The starting design was an antibody Fv directed against a RING-type domain-containing protein from Bacteroidota.

Target sequence: MAEVRIACPKCDWEPDGKPYWSCTCGHVWNTFDTGGRCPACKKQWEWTQCVVHAGGCLAMSPHLDWYRGLDEWLEEEISKIEVIVETS

Starting design: VH: EVQLLESGGGLVQPGGSLRLSCAASGFTFSSSVMGWVRQAPGKGLEWVSSILDSNGRTYYADSVKGRFTISRDNSKNTLYLQMNSLRAEDTAVYYCAKLKVYYISVYVDYWGQGTLVTVSS VL: DIQMTQSPSSLSASVGDRVTITCRASQYIHIFVNWYQQKPGKAPKLLIYSADTLQSGVPSRFSGSGSGTDFTLTISSLQPEDFATYYCQQVVNPPFTFGQGTKVEIK

Predicted starting complex, target first:
């Protein structure tokens, strides 16, 4: 079974749940709780800086690249739902 | 006042060694990312090396890997660059650099005055 | 490694001219570009970070633009103190490479 974990794509630093990331609006949060969306102003952050002062590195990476195993997980989930009936 | 004072430059023959020092003051050295940038006479800026504050991880330009070693002594607020197997192309002014890591940006916010290294027979 | 190519290598301009300097990255770097100014015998000074954000204390005649691979520094009305060499720098991932520089000279 494919599992998704969150780690810096460059140095493998794993977030510890603390709110390290700042939005231009001034809000500070854990970006991985929201998939990169600021909960205060709703700005979508498509790039995520690693946290050098908490043991990470200096790299800027696409936010989605932090989700390790995501492509494999998605392929597994799609294969389980071959015929999709959209409802809302 | 942030100050970065380099020393240890001089004339050295090819294949020789030098150790550069950068004495830092006016900021919390132990929580700052530090680096070295060099500039050959009449030429442009070249990033050389950086050292992280939290885990001591180091990064090097390909041109100096295996020959140069960056290090820091937080008890002395001093950054070092050990330069071995020096070549003529290492001739440059070497700047100590304090990096600002803020928000979604990295840049050099303070530079030292530079120290000249000349590698010549 | 990411290469940064500046253009032109040098230019001559008069006070009051609009000056444009370009920088091209060898791969996609989003907005992670800085611009520095350096005068002879001095250490460089940061002008712009994140492609278009002016550092505090930098005159508003300086502006930056671009994303992806192509970036521009513009001086809208060149002043006597702006004759210097300008460098771009990528900061996506180490090594944090610089462009080769653009020297702006008085005509």
């Amino acid at each position: 079974m494919a599992e998704v974990r969150i780690a810096c794509p460059k140095c493998d630093w794993e977030p510890d749940g603390k709110p390290y990331w700042s939005c231009t609006c001034g809000h500070v949060w854990n970006t991985f709780d929201t998939g990169g969306r600021c909960p205060a102003c709703k700005k979508q952050w498509e790039w995520t800086q690693c946290v050098v002062h908490a043991g990470g590195c200096l790299a800027m990476s696409p936010h989605l690249d932090w989700y390790r195993g995501l492509d494999e997980w998605l392929e597994e989930e799609i294969s389980k739902i071959e015929v999709i009936v959209e409802t809302s | 006042e942030v100050q970065l004072l380099e020393s240890g430059g001089g004339l050295v023959q090819p294949g020789g060694s030098l150790r550069l020092s950068c004495a830092a003051s006016g900021f919390t050295f132990s929580s700052s990312v530090m680096g070295w940038v060099r500039q050959a006479p009449g030429k442009g800026l070249e990033w050389v090396s950086s050292i992280l504050d939290s885990n001591g991880r180091t990064y090097y330009a390909d041109s100096v890997k295996g020959r140069f070693t960056i290090s820091r002594d937080n008890s002395k607020n001093t950054l070092y660059l050990q330069m071995n197997s020096l070549r003529a192309e290492d001739t440059a002014v070497y700047y100590c650099a304090k990096l600002k890591v803020y928000y979604i940006s990295v840049y050099v916010d303070y530079w030292g005055q530079g120290t000249l290294v000349t590698v010549s027979s | 490694d990411i290469q940064m190519t500046q253009s032109p290598s040098s230019l001559s301009a008069s006070v009051g001219d609009r000056v444009t300097i370009t920088c091209r990255a060898s791969q996609y770097i989003h907005i992670f570009v800085n611009w520095y100014q350096q005068k002879p015998g001095k250490a460089p000074k940061l002008l712009i970070y994140s492609a278009d954000t002016l550092q505090s204390g930098v005159p508003s005649r300086f502006s930056g633009s671009g994303s992806g691979t192509d970036f521009t520094l513009t001086i809208s009305s060149l002043q006597p103190e702006d004759f210097a060499t300008y460098y771009c720098q990528q900061v996506v991932n180490p090594p944090f490479t610089f462009g080769q520089g653009t020297k702006v000279e008085i005509k």

All structures and binding outcomes here were computed, and none came from an assay. Antibody residues are marked HC (heavy chain) or LC (light chain) and numbered sequentially along each chain; unmarked residues belong to the target.

CDR-H2 lay along the loop from Val52 to Cys57, while CDR-H3 reached Ser22, Trp45 and Gln49. LC Tyr28, LC His30 and LC Phe32 gathered around Trp47, and both chains touched Leu58. Each new design was built on the best so far, called the parent.

## Design 1

Predicted affinity was reduced after HC S54G and LC F96W. HC Ser54 had hydrogen-bonded to the backbone of Val52 and Gly55, which glycine, lacking a hydroxyl, no longer did. LC Trp96 simply retained the Leu58 contact. A looser hold on the loop may explain the decline.

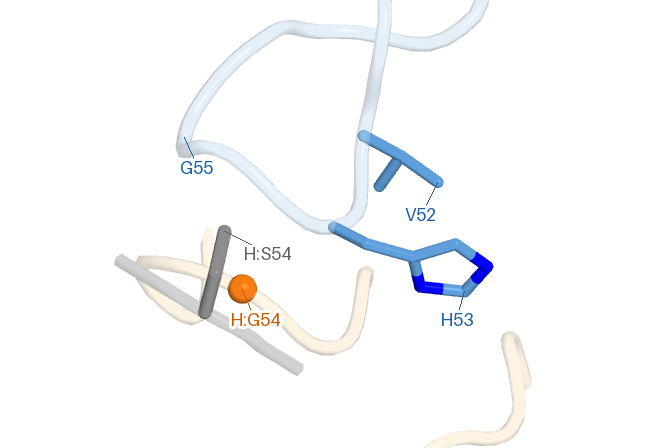
HC S54G beside Val52, His53 and Gly55, with the old side chain gray, the new orange and target residues blue. In every panel, a dashed line is a polar contact in that particular model; the text counts only contacts that most of the models share.

## Design 2

For HC Y103Q, LC Y28V and LC H30V, modelled binding was lower. HC Gln103 gained hydrogen bonds to Ser22 and Gln49 but gave up the tyrosine's packing against Trp45. LC Val30 still met Trp47, whereas LC Val28 hardly reached it, suggesting that valine covered this broad ring poorly.

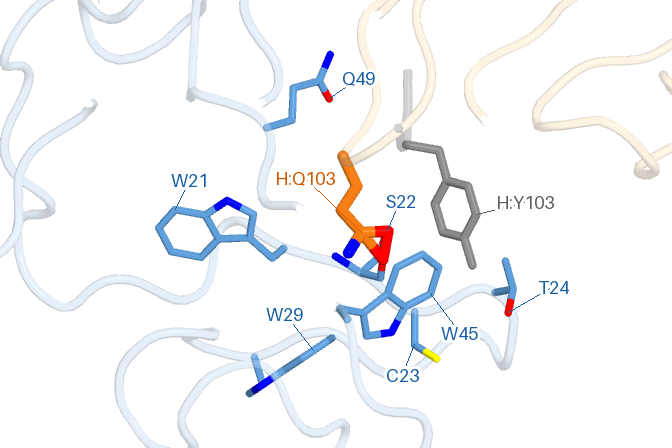
HC Y103Q near Trp21, Ser22, Trp45 and Gln49.

## Design 3

LC F32M with LC P94A brought a predicted loss in affinity relative to the parent. Methionine kept the phenylalanine's contact with Met60 but not with Trp47, and alanine let go of Leu58. Both changes left less hydrophobic packing, a plausible cost.

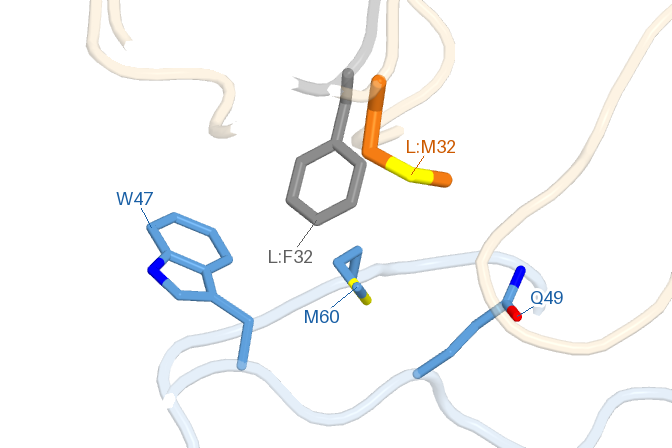
LC F32M with Trp47, Gln49 and Met60.

## Design 4

Computed affinity fell sharply after HC S31N, HC V106W and LC Y28L. HC Trp106 rested on Leu58, which valine had only grazed, but LC Pro94 lost that residue. LC Leu28 largely withdrew from Trp47, and HC Asn31 stayed peripheral. HC Asn55 also lost its bond to Gly56, so the bulky tryptophan may have shifted the fit.

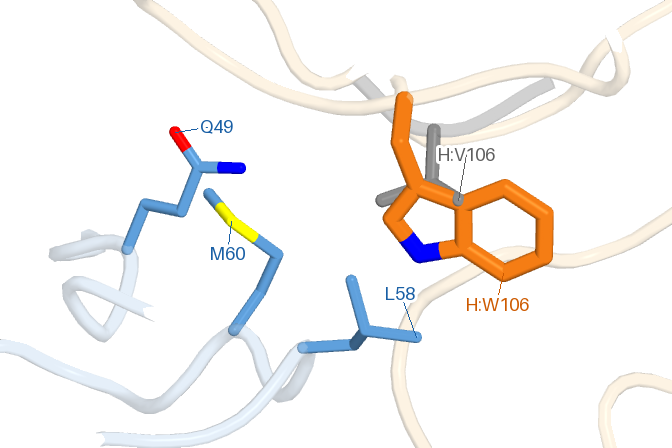
HC V106W beside Gln49, Leu58 and Met60.

## Design 5

With HC V33L, HC L52Y and LC Y28F, binding was predicted to be lower. LC Phe28 preserved the Trp47 contact. However, HC Leu33 lost Val52, HC Tyr52 lost Cys57 and Leu58, and CDR-H2's hydrogen bonds to Gly55 and Gly56 disappeared. The larger side chains probably held the target loop away.

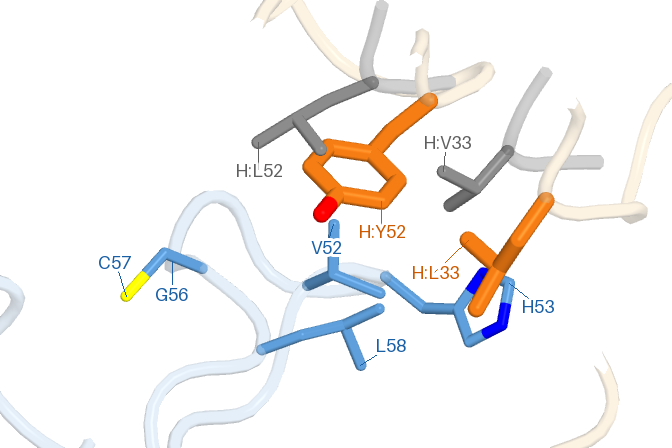
HC L52Y and HC V33L facing Val52, Cys57 and Leu58.

## Design 6

HC Y103N, HC I104L and LC P94N gave a predicted gain over the parent. Where isoleucine had packed only against Trp45, HC Leu104 also reached Trp47, Thr48, Gln49 and Met60, and its backbone bonded to Gln49. Leucine branches farther from the backbone, which may suit this patch. HC Asn103 traded ring packing for a hydrogen bond to the Ser22 backbone, while LC Asn94 left Leu58. This became the parent.

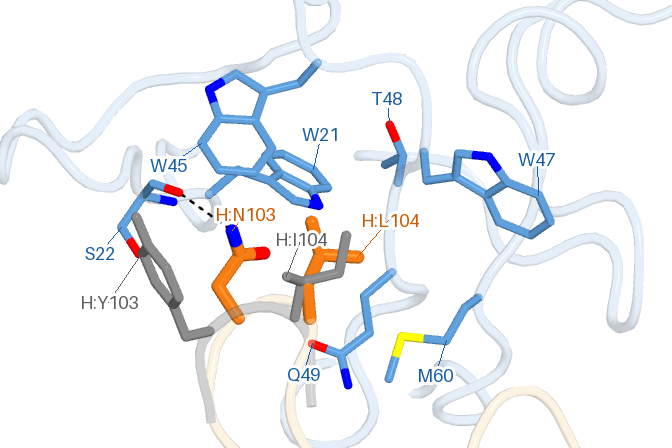
HC I104L and HC Y103N among Ser22, Trp45, Trp47, Gln49 and Met60.

## Design 7

Predicted affinity improved after HC Y102G and LC F96L, and both were carried forward. HC Gly102 kept the backbone hydrogen bond to Gln49, which needed no ring, while LC Leu96 drew back from Leu58. Nearby packing was reshuffled, with gains and losses that did not clearly explain the improvement.

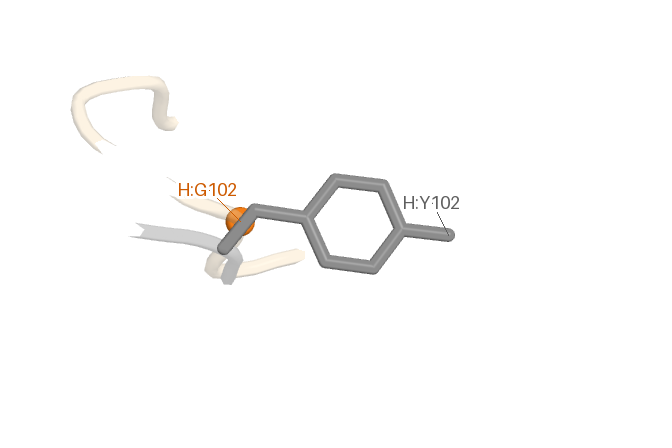
HC Y102G, with no target residue near enough to draw.

## Design 8

For HC S54V, HC K100Y, HC S105I and LC V92K, computed binding was higher, making this the next parent. HC Val54 replaced serine's hydrogen bonds with packing on His53 and Gly55. LC Lys92 kept the backbone bond to Met60 and added contact with Trp47, despite lying near the similarly charged Lys10. HC Tyr100 and HC Ile105 had little or no target contact. The added packing may have helped, though no mutation was tested alone.

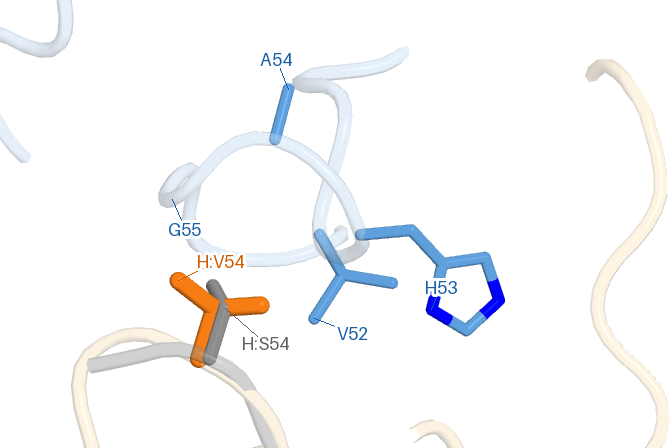
HC S54V against Val52, His53, Ala54 and Gly55.

## Design 9

LC I31N and LC N93D left predicted affinity about level with the parent, which was retained. LC position 31 stayed out of contact. LC Asp93 formed a salt bridge with Lys10, which asparagine had only brushed; the cost of shedding water from both charges may have offset their attraction.

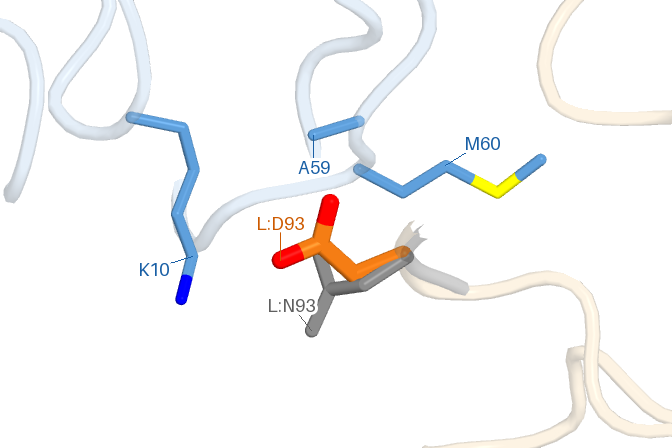
LC N93D near Lys10, Ala59 and Met60.

## Design 10

Predicted affinity was greatly reduced after HC L52R, HC L104T, HC I105F and LC Y28L. No reliable bound structure emerged, so new contacts could not be read. The mutations had replaced side chains resting on Val52, Cys57, Trp45 and Trp47, perhaps disturbing too many anchors at once.

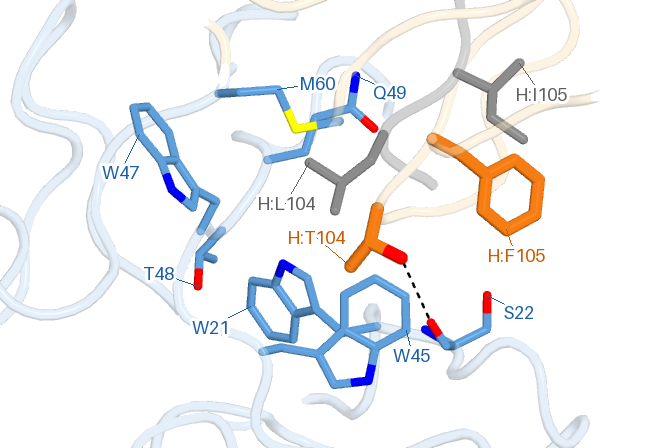
HC L104T and HC I105F with Trp45, Trp47, Gln49 and Met60.

## Design 11

For HC V54F, HC L104T, HC V106T and LC N93L, modelled binding was lower. HC Thr104 kept the backbone bond to Gln49 but none of leucine's packing. HC Thr106 exchanged Leu58 and Met60 for a hydrogen bond to Gln49. New contacts from HC Phe54 to Ala54 and from LC Leu93 to Lys10 apparently could not compensate.

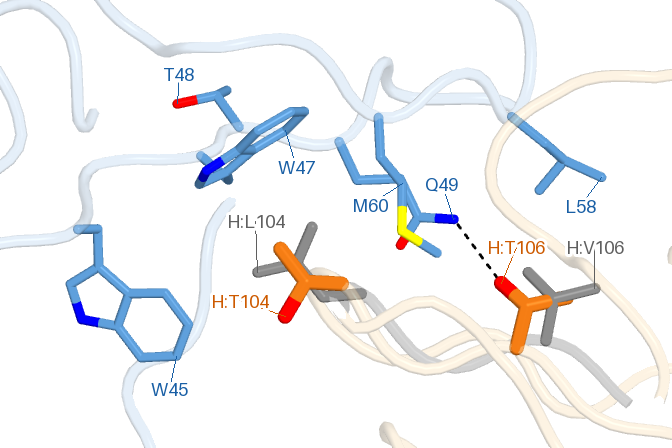
HC L104T and HC V106T near Trp47, Gln49, Leu58 and Met60.

## Design 12

After HC V54I and HC G102E, the design was expected to roughly match the parent, which stayed in place. Isoleucine met His53 and Gly55 just as valine had, consistent with their similar shapes. HC Glu102 lost the backbone bond to Gln49 without an evident net penalty.

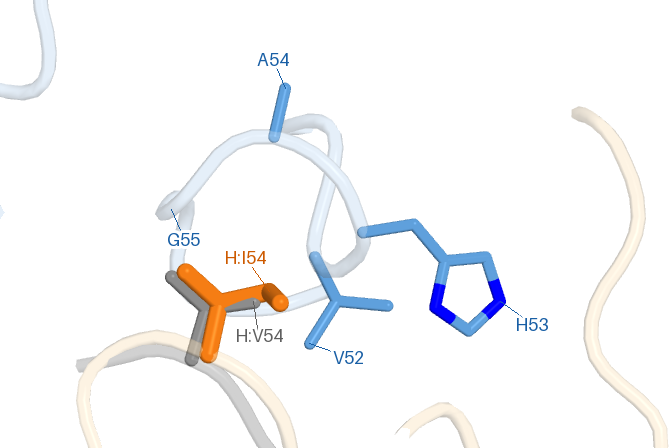
HC V54I beside His53, Ala54 and Gly55.

## Design 13

Computed affinity dropped steeply after HC N103V and HC L104P. HC Val103 still bonded to Ser22, through its backbone, and packed against Trp21 and Gln49. HC Pro104 kept Trp45 and Met60 but lost Trp47 and Gln49. Proline has no backbone NH to donate and restricts loop shape, either of which could have hurt.

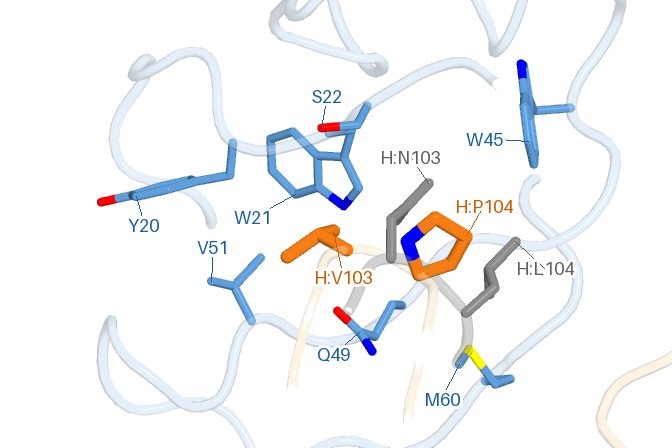
HC L104P and HC N103V among Trp21, Ser22, Trp45, Gln49 and Met60.

## Design 14

With HC L52V, HC V101S, HC G102S and HC L104Q, predicted binding was far lower. HC Gln104 kept much of leucine's packing and bonded to the Trp47 backbone. But HC Val52 no longer reached Cys57, HC Ser101 abandoned Val52 and Leu58 for Gln49, and HC Ser102 lost its Gln49 bond. Hydrogen bonds to His53 and Gly56 also vanished, suggesting a weakened grip on the loop.

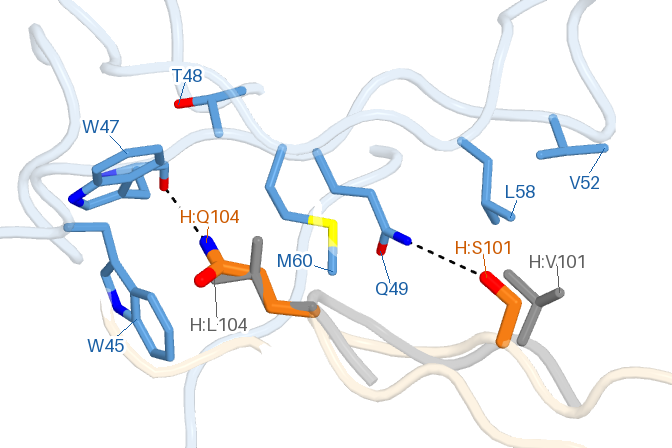
HC L104Q and HC V101S with Trp47, Gln49, Val52 and Leu58.

## Design 15

HC V33T, HC V54W, HC R57W and LC F32Y produced a large predicted loss relative to the parent. The complex could not be modelled with confidence. The tryptophans may have crowded the loop around His53, or the new hydroxyls may have spoiled packing on Val52 and Trp47.

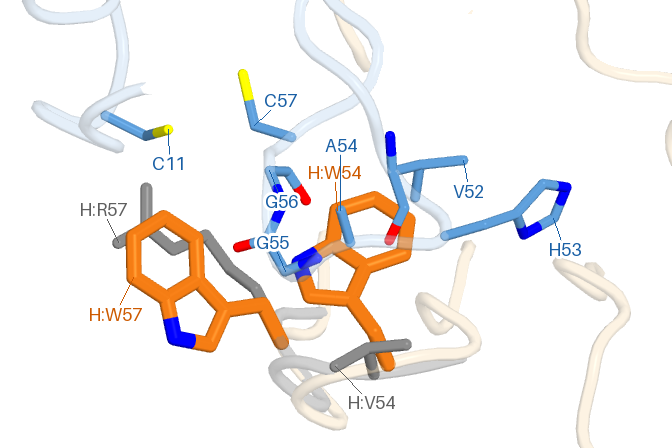
HC V54W and HC R57W overlaid on the parent's pose, near Cys11, His53, Gly55 and Cys57.

## What the predictions favored

Design 8 was the best overall, with a confidently modelled interface and much stronger predicted binding than the start. It carried HC S54V, K100Y, Y102G, Y103N, I104L and S105I, together with LC V92K, P94N and F96L.

Final design: VH: EVQLLESGGGLVQPGGSLRLSCAASGFTFSSSVMGWVRQAPGKGLEWVSSILDVNGRTYYADSVKGRFTISRDNSKNTLYLQMNSLRAEDTAVYYCAKLYVGNLIVYVDYWGQGTLVTVSS VL: DIQMTQSPSSLSASVGDRVTITCRASQYIHIFVNWYQQKPGKAPKLLIYSADTLQSGVPSRFSGSGSGTDFTLTISSLQPEDFATYYCQQVKNNPLTFGQGTKVEIK

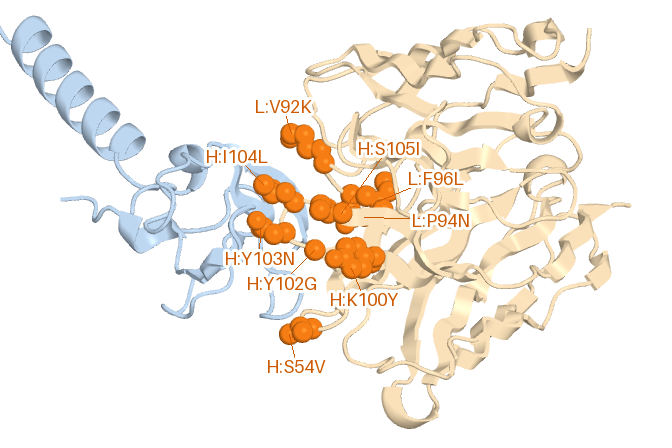
The final complex, with the target pale blue, the antibody pale orange and side chains changed from the start as orange spheres.

Because mutations came in groups, individual preferences remain inferences. On the Trp45, Trp47 and Met60 patch, the predictions favored leucine at HC 104, with aromatics at LC 28, 30 and 32. Backbone hydrogen bonds from HC Leu104 to Gln49 and from LC Lys92 to Met60 accompanied this packing, as did the bond from HC Asn103 to Ser22.

From Val52 to Leu58, they favored moderate aliphatic side chains: leucine at HC 52, valine at HC 33, 101 and 106, and valine or isoleucine at HC 54. HC Asp53 and HC Asn55 supplied hydrogen bonds to His53 and the loop backbone.

The predictions argued against bulky rings beside that loop, polar residues or proline at HC 104, and giving up hydrophobic packing on Trp47. A salt bridge to Lys10 offered no clear advantage.